Changes to an antibody Fv against a bacterial PH domain-containing protein

Target, a bacterial PH domain-containing protein: MHITKVRARDVRRDKHADRVSGVLLLETESGQISLNVTAPAKEASDDALWLDALRQLRRLPEFRRDVTRITLAASALDGMCAEA

Starting Fv, numbered sequentially along each chain: VH: QVQLQESGPGLVKPSETLSLTCTVSGGSVNSSYYEWGWIRQPPGKGLEWIGSIYLGETTSYNPSLKSRVTISVDTSKNQFSLKMNSMTAADTAVYYCARLALVLDPETKDVLGDYFDYWGQGTLVTVSS VL: QSALTQPPSVSGAPGQRVAISCTGSSANIGAREPVHWYQQLPRTAPKLLIYGGSNRPSGVPDRFSGSQSGTSASLVITGLQPEDEADYFCQSFDFSTASQVFGTGTKVTVL

A model of the two together, with the target as the first chain:
């Protein structure tokens, strides 16, 4: 899987659970993938949300069978949570 | 610095449940960057990953052990625990807790790996009738 | 079947070079998963020695080096010292089982 761009949507703080959550939209060579992500509010950053997504991707059945490495284009994570 | 220490009984009867606890100091069990794992080593043999837990709720288990293993977190005590049912003599081993780091290259964001950077001292668990 | 395969033992005289192989599969090392190495001195916990294929943590001497290619990895010890007598384990993530897998272990003996 080669990911060319990652964008975050609906990023919000859950005050009750002290977490940040959102949706990452991953643009790949074969289409778009959407993942719900979360991180502790104290550690919430683009990298923390991406790490949460990466953990999910590494456990998907298709990757376990195909042994396809996950790769990112240069700057794929740039401006992931940028305001419009 | 982060320190991990195992605690629990050193002797377990066959068919009973092993219960071990790892106390973490110098860091939080509630982190996006770390998982908290259990590894065992039978005397004179190699290392076997048992499982790990992420953010207190997402567990991963060795498929060969999954049916009898539960890993959990107590964030108020900054501890994580292992329960393993139906112990047999084959489960006699030194049990380690360890921190699993998932690290990205700061420039490329490529995975540098999931590696165990801090280990407890280990505790011998003997299963004896 | 088994995790990562290592030779059971290697030996060398002080000052010599020894190499430890770690052979995996297309589901782990062959999928470009980084290989990590641990040193276990007698009756102690394992200690991280090499991570990300070739990186040394602070405090690890530069006579230890790692590399990986294809489905295999190698740990090389140059200038072998008596204190290097220990067990060495490789480790990688395995995509087929979503598991952390260790190598079978190699005992290094200093003659």
């Amino acid at each position: 899987m080669h990911i060319t761009k990652v964008r975050a949507r609906d990023v919000r703080r859950d005050k009750h659970a002290d977490r940040v959550s959102g949706v990452l939209l991953l643009e790949t060579e074969s289409g778009q993938i959407s993942l719900n992500v979360t991180a502790p509010a104290k550690e919430a950053s683009d990298d923390a949300l991406w790490l949460d997504a990466l953990r999910q991707l590494r456990r998907l059945p298709e990757f376990r069978r195909d042994v396809t490495r996950i790769t990112l284009a240069a700057s794929a994570l740039d401006g992931m949570c940028a305001e419009a | 610095q982060v320190q991990l220490q195992e605690s629990g009984p050193g002797l377990v009867k066959p068919s009973e449940t092993l219960s071990l606890t790892c106390t973490v100091s110098g860091g939080s069990v509630n982190s996006s960057y770390y998982e908290w794992g259990w590894i065992r080593q039978p005397p004179g043999k190699g290392l076997e990953w048992i499982g790990s837990i992420y953010l207190g709720e997402t567990t991963s288990y060795n498929p060969s052990l999954k049916s009898r293993v539960t890993i959990s977190v107590d964030t108020s005590k900054n501890q994580f625990s292992l329960k393993m049912n139906s112990m047999t003599a084959a489960d006699t081993a030194v049990y380690y807790c360890a921190r699993l780091a998932l690290v990205l290259d700061p420039e490329t964001k490529d995975v540098l790996g999931d590696y165990f950077d801090y280990w407890g001292q280990g505790t011998l668990v003997t299963v004896s009738s | 079947q088994s995790a990562l395969t290592q030779p059971p033992s290697v030996s060398g005289a002080p000052g010599q070079r020894v190499a430890i192989s770690c052979t995996g599969s297309s589901a782990n090392i062959g999928a470009r998963e980084p290989v990590h190495w641990y040193q276990q001195l007698p009756r102690t916990a394992p200690k991280l020695l090499i991570y990300g294929g070739s990186n040394r943590p602070s405090g690890v001497p530069d006579r230890f080096s790692g590399s990986q290619s294809g489905t295999s990895a190698s740990l090389v010890i140059t200038g072998l010292q008596p204190e290097d007598e220990a067990d060495y384990f490789c480790q990688s993530f395995d995509f087929s089982t979503a598991s952390q897998v260790f190598g079978t272990g190699t005992k290094v003996t200093v003659l």

Nothing here was measured: all structures and effects on binding are model predictions.

Round 1 makes heavy-chain Tyr54→Gln and Leu102→Pro. Predicted affinity is far lower, and both are discarded. Tyr54 had hydrogen-bonded to target Asp52 and lain against Arg55, while Leu102 touched target Leu51 and Arg55. The variant cannot be placed reliably, but losing bulky side chains against this helix is a plausible cause.

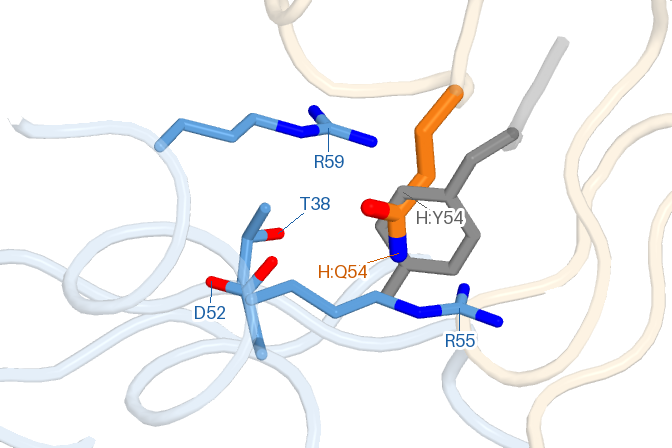
Heavy-chain Tyr54→Gln near target Asp52 and Arg55, with the old side chain gray, the new one orange and target residues blue. Throughout, dashed lines are the polar contacts of just the one model drawn; some don't hold up in repeat predictions, and the text doesn't count them.

Round 2 pairs heavy-chain Asp114→Ser with light-chain Phe95→Trp. The modelled interaction gets weaker, so the starting design stays. The tryptophan keeps contact with target Arg58 and also reaches Phe63 and Ile70, but neutral serine cannot replace the aspartate's salt bridge to Arg58. That loss may outweigh the added packing.

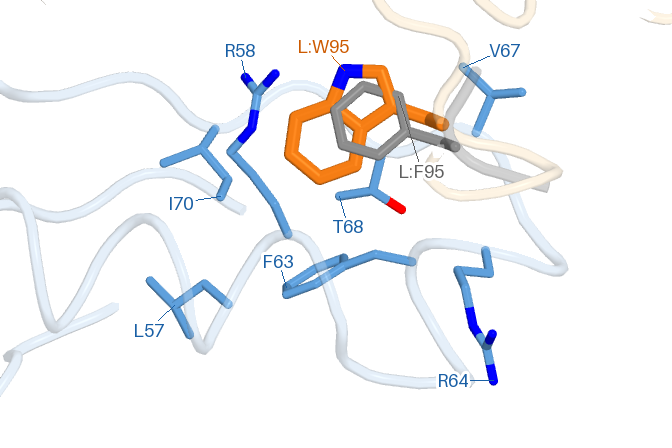
Light-chain Phe95→Trp with target Arg58, Phe63 and Ile70.

Round 3 combines heavy-chain Ser32→Ala and light-chain Arg32→Gly. By the model, the variant is more likely to bind, and it becomes the best design so far. Ala32 retains the backbone hydrogen bonds to target Glu43 and Arg55 and the contact with Ala48, and now also nestles against Pro40 and Glu43. Glycine removes a positive charge beside target Arg69. Better nonpolar packing and less repulsion could both contribute.

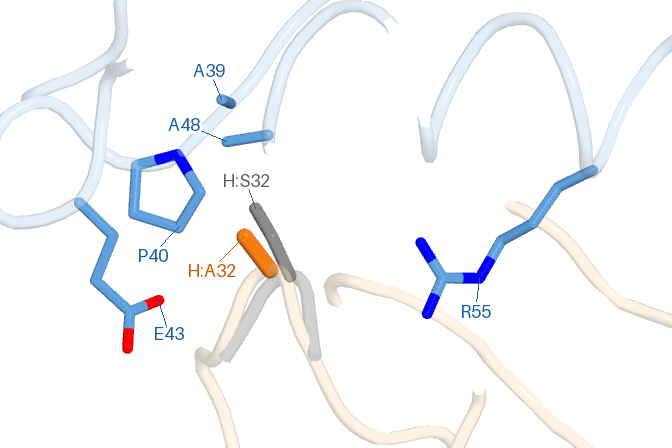
Heavy-chain Ser32→Ala with target Pro40, Glu43, Ala48 and Arg55.

Round 4 introduces heavy-chain Glu57→Gln and light-chain Ala98→Gln. Predicted affinity falls, and neither is kept. Neutralizing Glu57 removes its salt bridge to target Arg19. Gln98 hydrogen-bonds to the backbone of target Arg58 but gives up the alanine's contact with Arg64. Light-chain Phe95 and Ser96 also lose backbone bonds to that arginine, suggesting that the longer side chain displaces their loop.

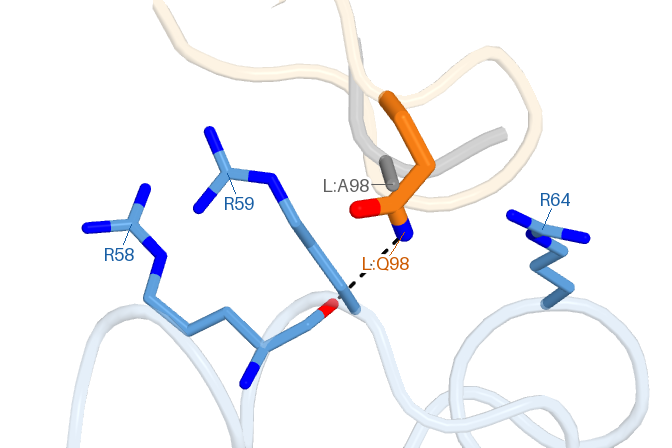
Light-chain Ala98→Gln with target Arg58, Arg59 and Arg64.

Round 5 makes heavy-chain Ala32→Glu and Tyr33→Arg with light-chain Glu33→Met. The model finds this variant far less likely to bind, and it is dropped. No dependable structure emerges. Glu32 would bring like charge toward target Glu43, arginine replaces a ring that rested on target Glu43 and Leu51, and methionine cannot keep the salt bridge to target Arg58. Any of these could be responsible.

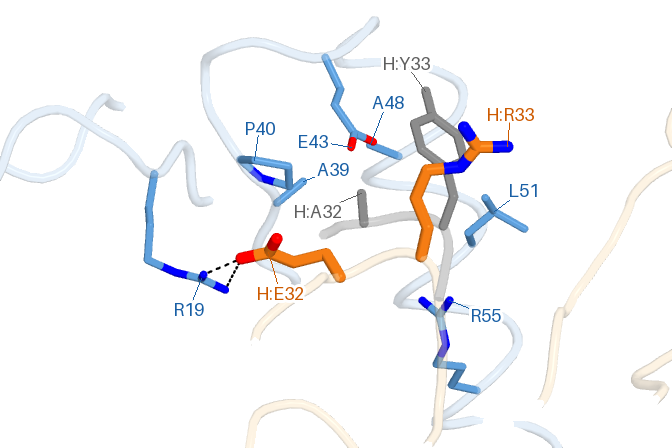
Heavy-chain Ala32→Glu and Tyr33→Arg near target Pro40, Glu43, Ala48 and Leu51.

Round 6 tests heavy-chain Glu57→Asn and Leu102→Phe with light-chain Gly32→Asn. Predicted affinity is about the same, and the round 3 design stays. Phe102 extends the leucine's contacts to target Leu54 and Arg58, and Asn32 leans on target Arg69, while Asn57 forfeits the salt bridge to target Arg19. Gains and losses may cancel, or that bridge may matter little.

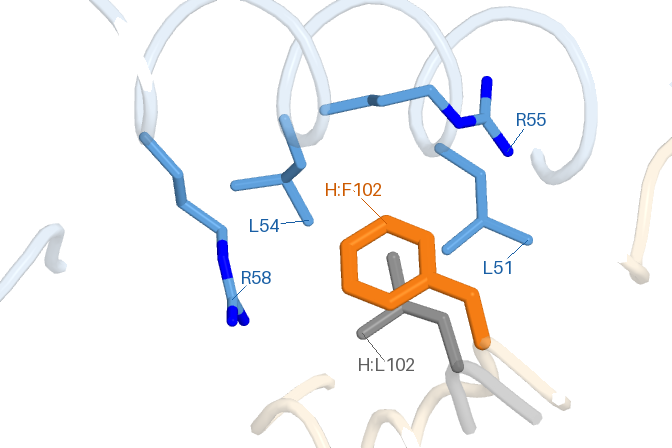
Heavy-chain Leu102→Phe with target Leu51, Leu54, Arg55 and Arg58.

Round 7 brings heavy-chain Asn30→Asp and Thr58→Ser together with light-chain Phe95→Tyr. The modelled interaction is essentially unchanged, and none is adopted. Asp30 forms a salt bridge with target Arg19, which the asparagine only grazed. Ser58 draws back from target Arg59, however, and Tyr95 loses the phenylalanine's packing on target Arg58 and Ile70, perhaps offsetting the new charge pair.

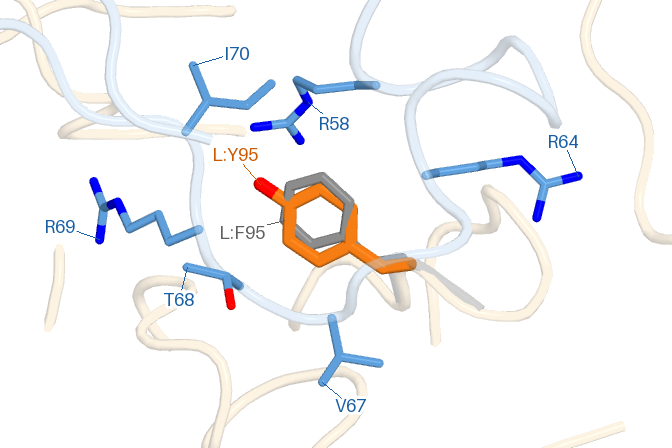
Light-chain Phe95→Tyr near target Arg58, Arg64 and Ile70.

Round 8 changes the heavy chain by Ala32→Trp, Tyr33→Arg and Lys109→Phe. Predicted affinity drops sharply, and all are discarded. The model settles on no clear arrangement. Tryptophan is probably too large for the alanine's niche, and phenylalanine cannot preserve the lysine's salt bridge to target Asp47. Tyr33→Arg recurs from round 5, which makes it suspect without isolating it.

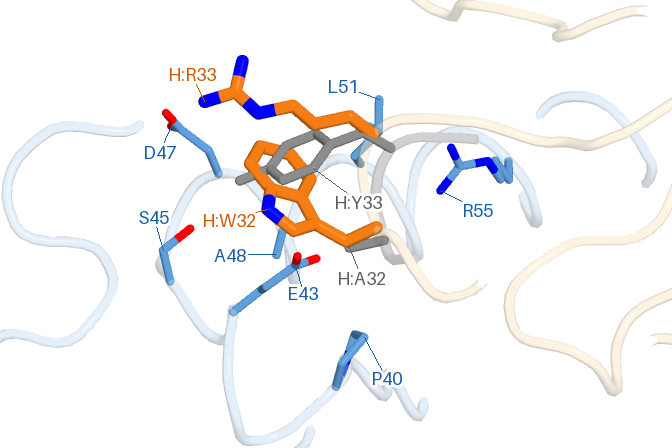
Heavy-chain Ala32→Trp and Tyr33→Arg near target Pro40, Glu43, Ala48 and Leu51.

Round 9 makes heavy-chain Ser60→Asn and Lys109→Arg with light-chain Phe95→Leu. The modelled interaction gets stronger, and all three enter the best design so far. Asn60 rests against target Arg59, which serine hardly reached. Arg109 preserves the contacts with target Asp47 and Leu77. Leu95 keeps the backbone bond to target Arg64 and moves from Arg58 and Ile70 onto Val67, Thr68 and Arg69. A branched side chain may suit that loop, though its share of the gain is unknown.

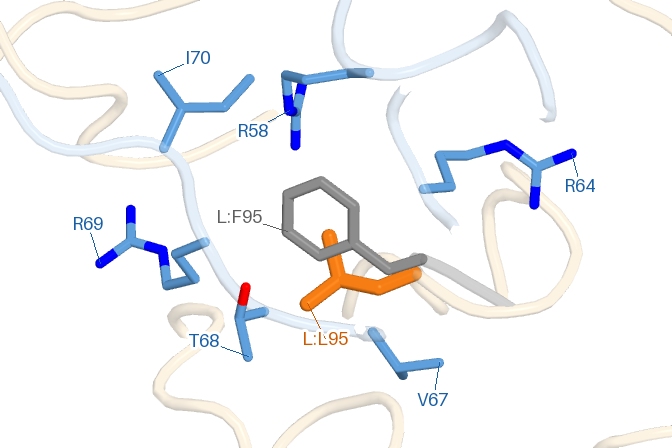
Light-chain Phe95→Leu with target Arg64, Val67, Thr68 and Arg69.

Round 10 pairs heavy-chain Tyr54→Phe with light-chain Pro34→Phe. This variant is less likely to bind, by the model, and is set aside. Phe54 still lies against target Asp52 and Arg55, but without a hydroxyl it loses the hydrogen bond to the Thr38 backbone. Heavy-chain Arg109 also loses its bridge to target Asp47. Light-chain position 34 only brushes target Arg69 either way, so the hydroxyl seems the likelier cause.

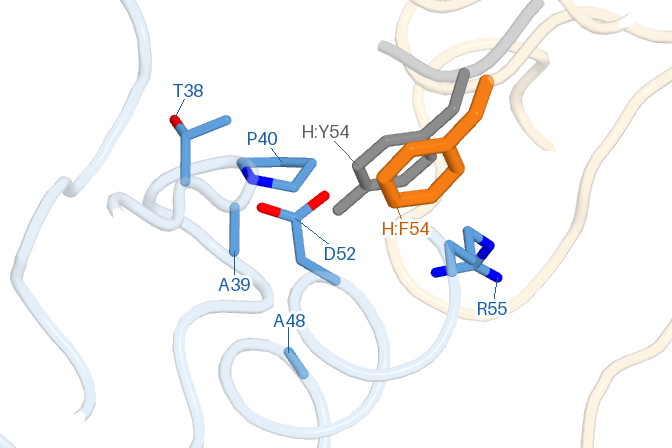
Heavy-chain Tyr54→Phe with target Thr38, Asp52 and Arg55.

Round 11 combines heavy-chain Ala32→Ser and Tyr115→Leu with light-chain Asn55→Tyr. Predicted affinity is much lower, and the round 9 design stays. Serine keeps the backbone bonds but loses the alanine's packing on target Pro40, Glu43 and Ala48, consistent with a preference for a small nonpolar residue. The other two positions make no lasting target contact before or after, though indirect effects remain possible.

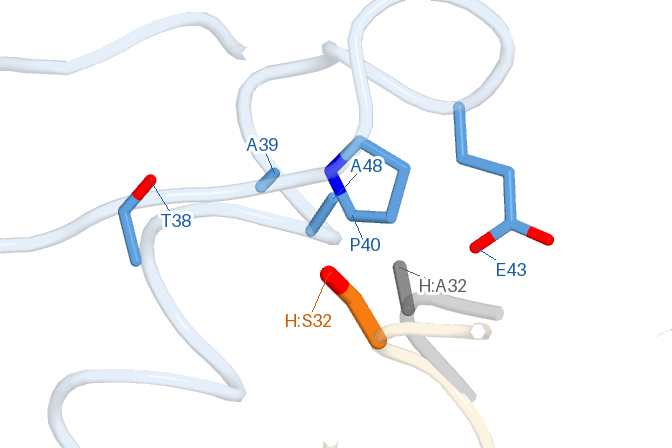
Heavy-chain Ala32→Ser with target Pro40, Glu43 and Ala48.

Round 12 makes heavy-chain Asn30→Asp, Gly56→Val and Tyr115→Leu. The predicted likelihood of binding scarcely moves, and none is retained. Asp30 again pairs with target Arg19, but heavy-chain Leu55 loses its backbone bond and packing there, possibly an even exchange. Val56 just grazes that arginine, and Leu115 stays clear of the target.

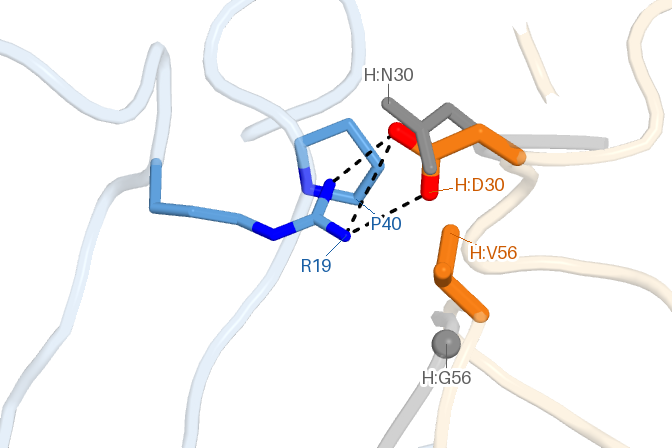
Heavy-chain Asn30→Asp and Gly56→Val near target Arg19 and Pro40.

Round 13 tests heavy-chain Ser31→His and light-chain Gly32→Arg. The modelled interaction weakens, so both are dropped. His31 gains a hydrogen bond and packing with target Glu43. Arg32, however, returns a positive charge beside target Arg69, and the backbone bonds from light-chain position 32 and heavy-chain Val111 to that residue disappear. Together with round 3, this suggests that repulsion here is costly.

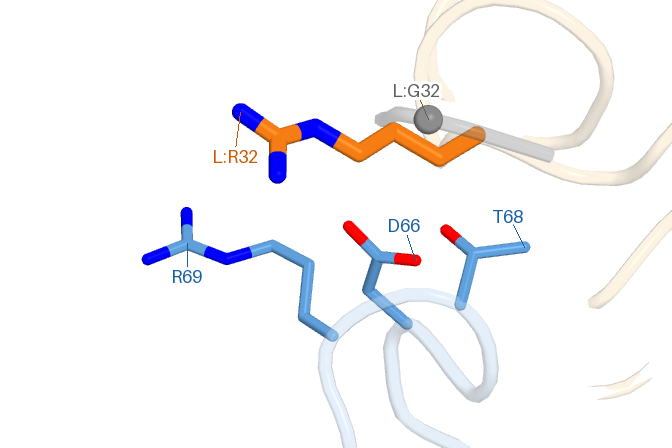
Light-chain Gly32→Arg near target Asp66, Thr68 and Arg69.

Round 14 introduces light-chain Ser96→Trp and Ala98→Asp. Predicted affinity is far lower, and neither is carried forward. Asp98 forms a salt bridge with target Arg59 but loses the alanine's contact with Arg64. Trp96 lies against target Arg64 and Val67 without the serine's backbone bond to Arg64. As in round 4, larger residues may disturb this loop's fit, even when they add an attractive contact.

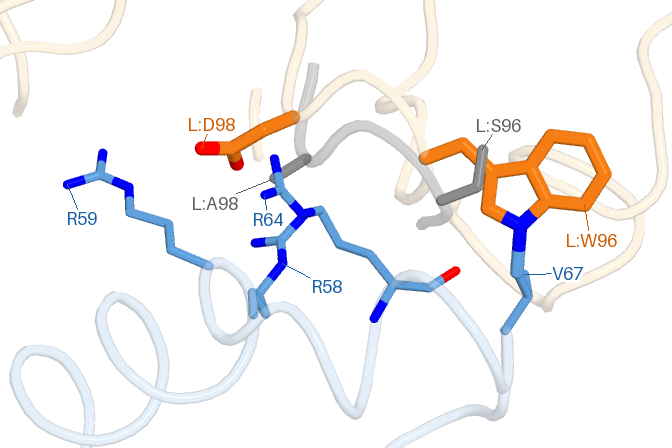
Light-chain Ser96→Trp and Ala98→Asp with target Arg59, Arg64 and Val67.

Round 15 makes heavy-chain Asn30→Asp, Gly56→Val and Thr58→Ser. Predicted affinity is higher, and all three are kept. Asp30 bridges to target Arg19, Val56 skims it, and Ser58 loses a marginal contact with target Arg59. Heavy-chain Ser31 and Tyr54 gain hydrogen bonds to target Glu43 and Asp52, respectively. Round 12 differed only in having Tyr115→Leu instead of Thr58→Ser, and the contacts do not clearly explain the different outcomes.

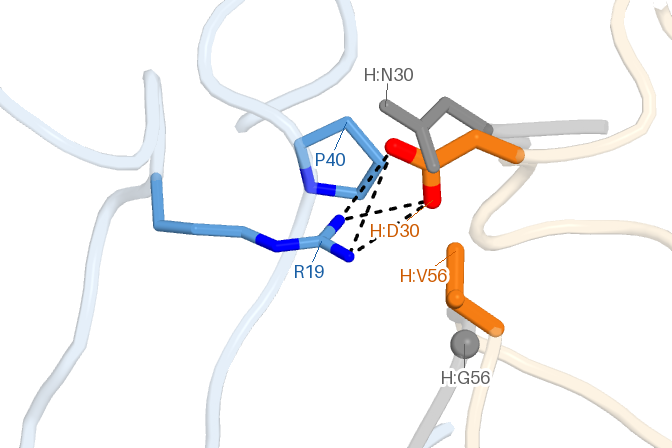
Heavy-chain Asn30→Asp and Gly56→Val beside target Arg19 and Pro40.

The round 15 design is the best overall, with a confidently modelled interface and far higher predicted affinity than the start. It carries heavy-chain Asn30→Asp, Ser32→Ala, Gly56→Val, Thr58→Ser, Ser60→Asn and Lys109→Arg, and light-chain Arg32→Gly and Phe95→Leu.

Final Fv: VH: QVQLQESGPGLVKPSETLSLTCTVSGGSVDSAYYEWGWIRQPPGKGLEWIGSIYLVESTNYNPSLKSRVTISVDTSKNQFSLKMNSMTAADTAVYYCARLALVLDPETRDVLGDYFDYWGQGTLVTVSS VL: QSALTQPPSVSGAPGQRVAISCTGSSANIGAGEPVHWYQQLPRTAPKLLIYGGSNRPSGVPDRFSGSQSGTSASLVITGLQPEDEADYFCQSFDLSTASQVFGTGTKVTVL

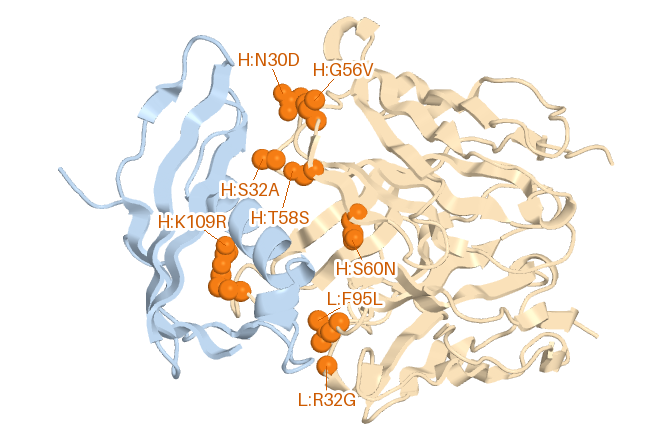
The final complex, with the target pale blue, the binder pale orange and side chains that differ from the start shown as orange spheres.

Against this arginine-rich surface, the predictions favor well-placed acidic residues: heavy-chain Asp30 for target Arg19, heavy-chain Glu35 for Arg55 and Arg59, and heavy-chain Asp114 and light-chain Glu33 for Arg58, with the latter also reaching Arg69. A basic residue at heavy-chain 109 complements target Asp47. Around the target helix bearing Ala48, Leu51, Asp52 and Arg55, they favor a small nonpolar residue at heavy-chain 32, tyrosines at 33 and 54, and hydrophobic side chains at 102 and 104. Along the target stretch from Arg64 to Arg69, they favor light-chain Leu95 with small residues at 32, 96 and 98.

The predictions argue against positive charge beside target Arg69, polar or bulky residues at heavy-chain 32, enlargement of light-chain 96 and 98, and loss of the heavy-chain Tyr54 hydroxyl or the salt bridges to target Arg58. Because every round combines changes, these single-position preferences remain inferences.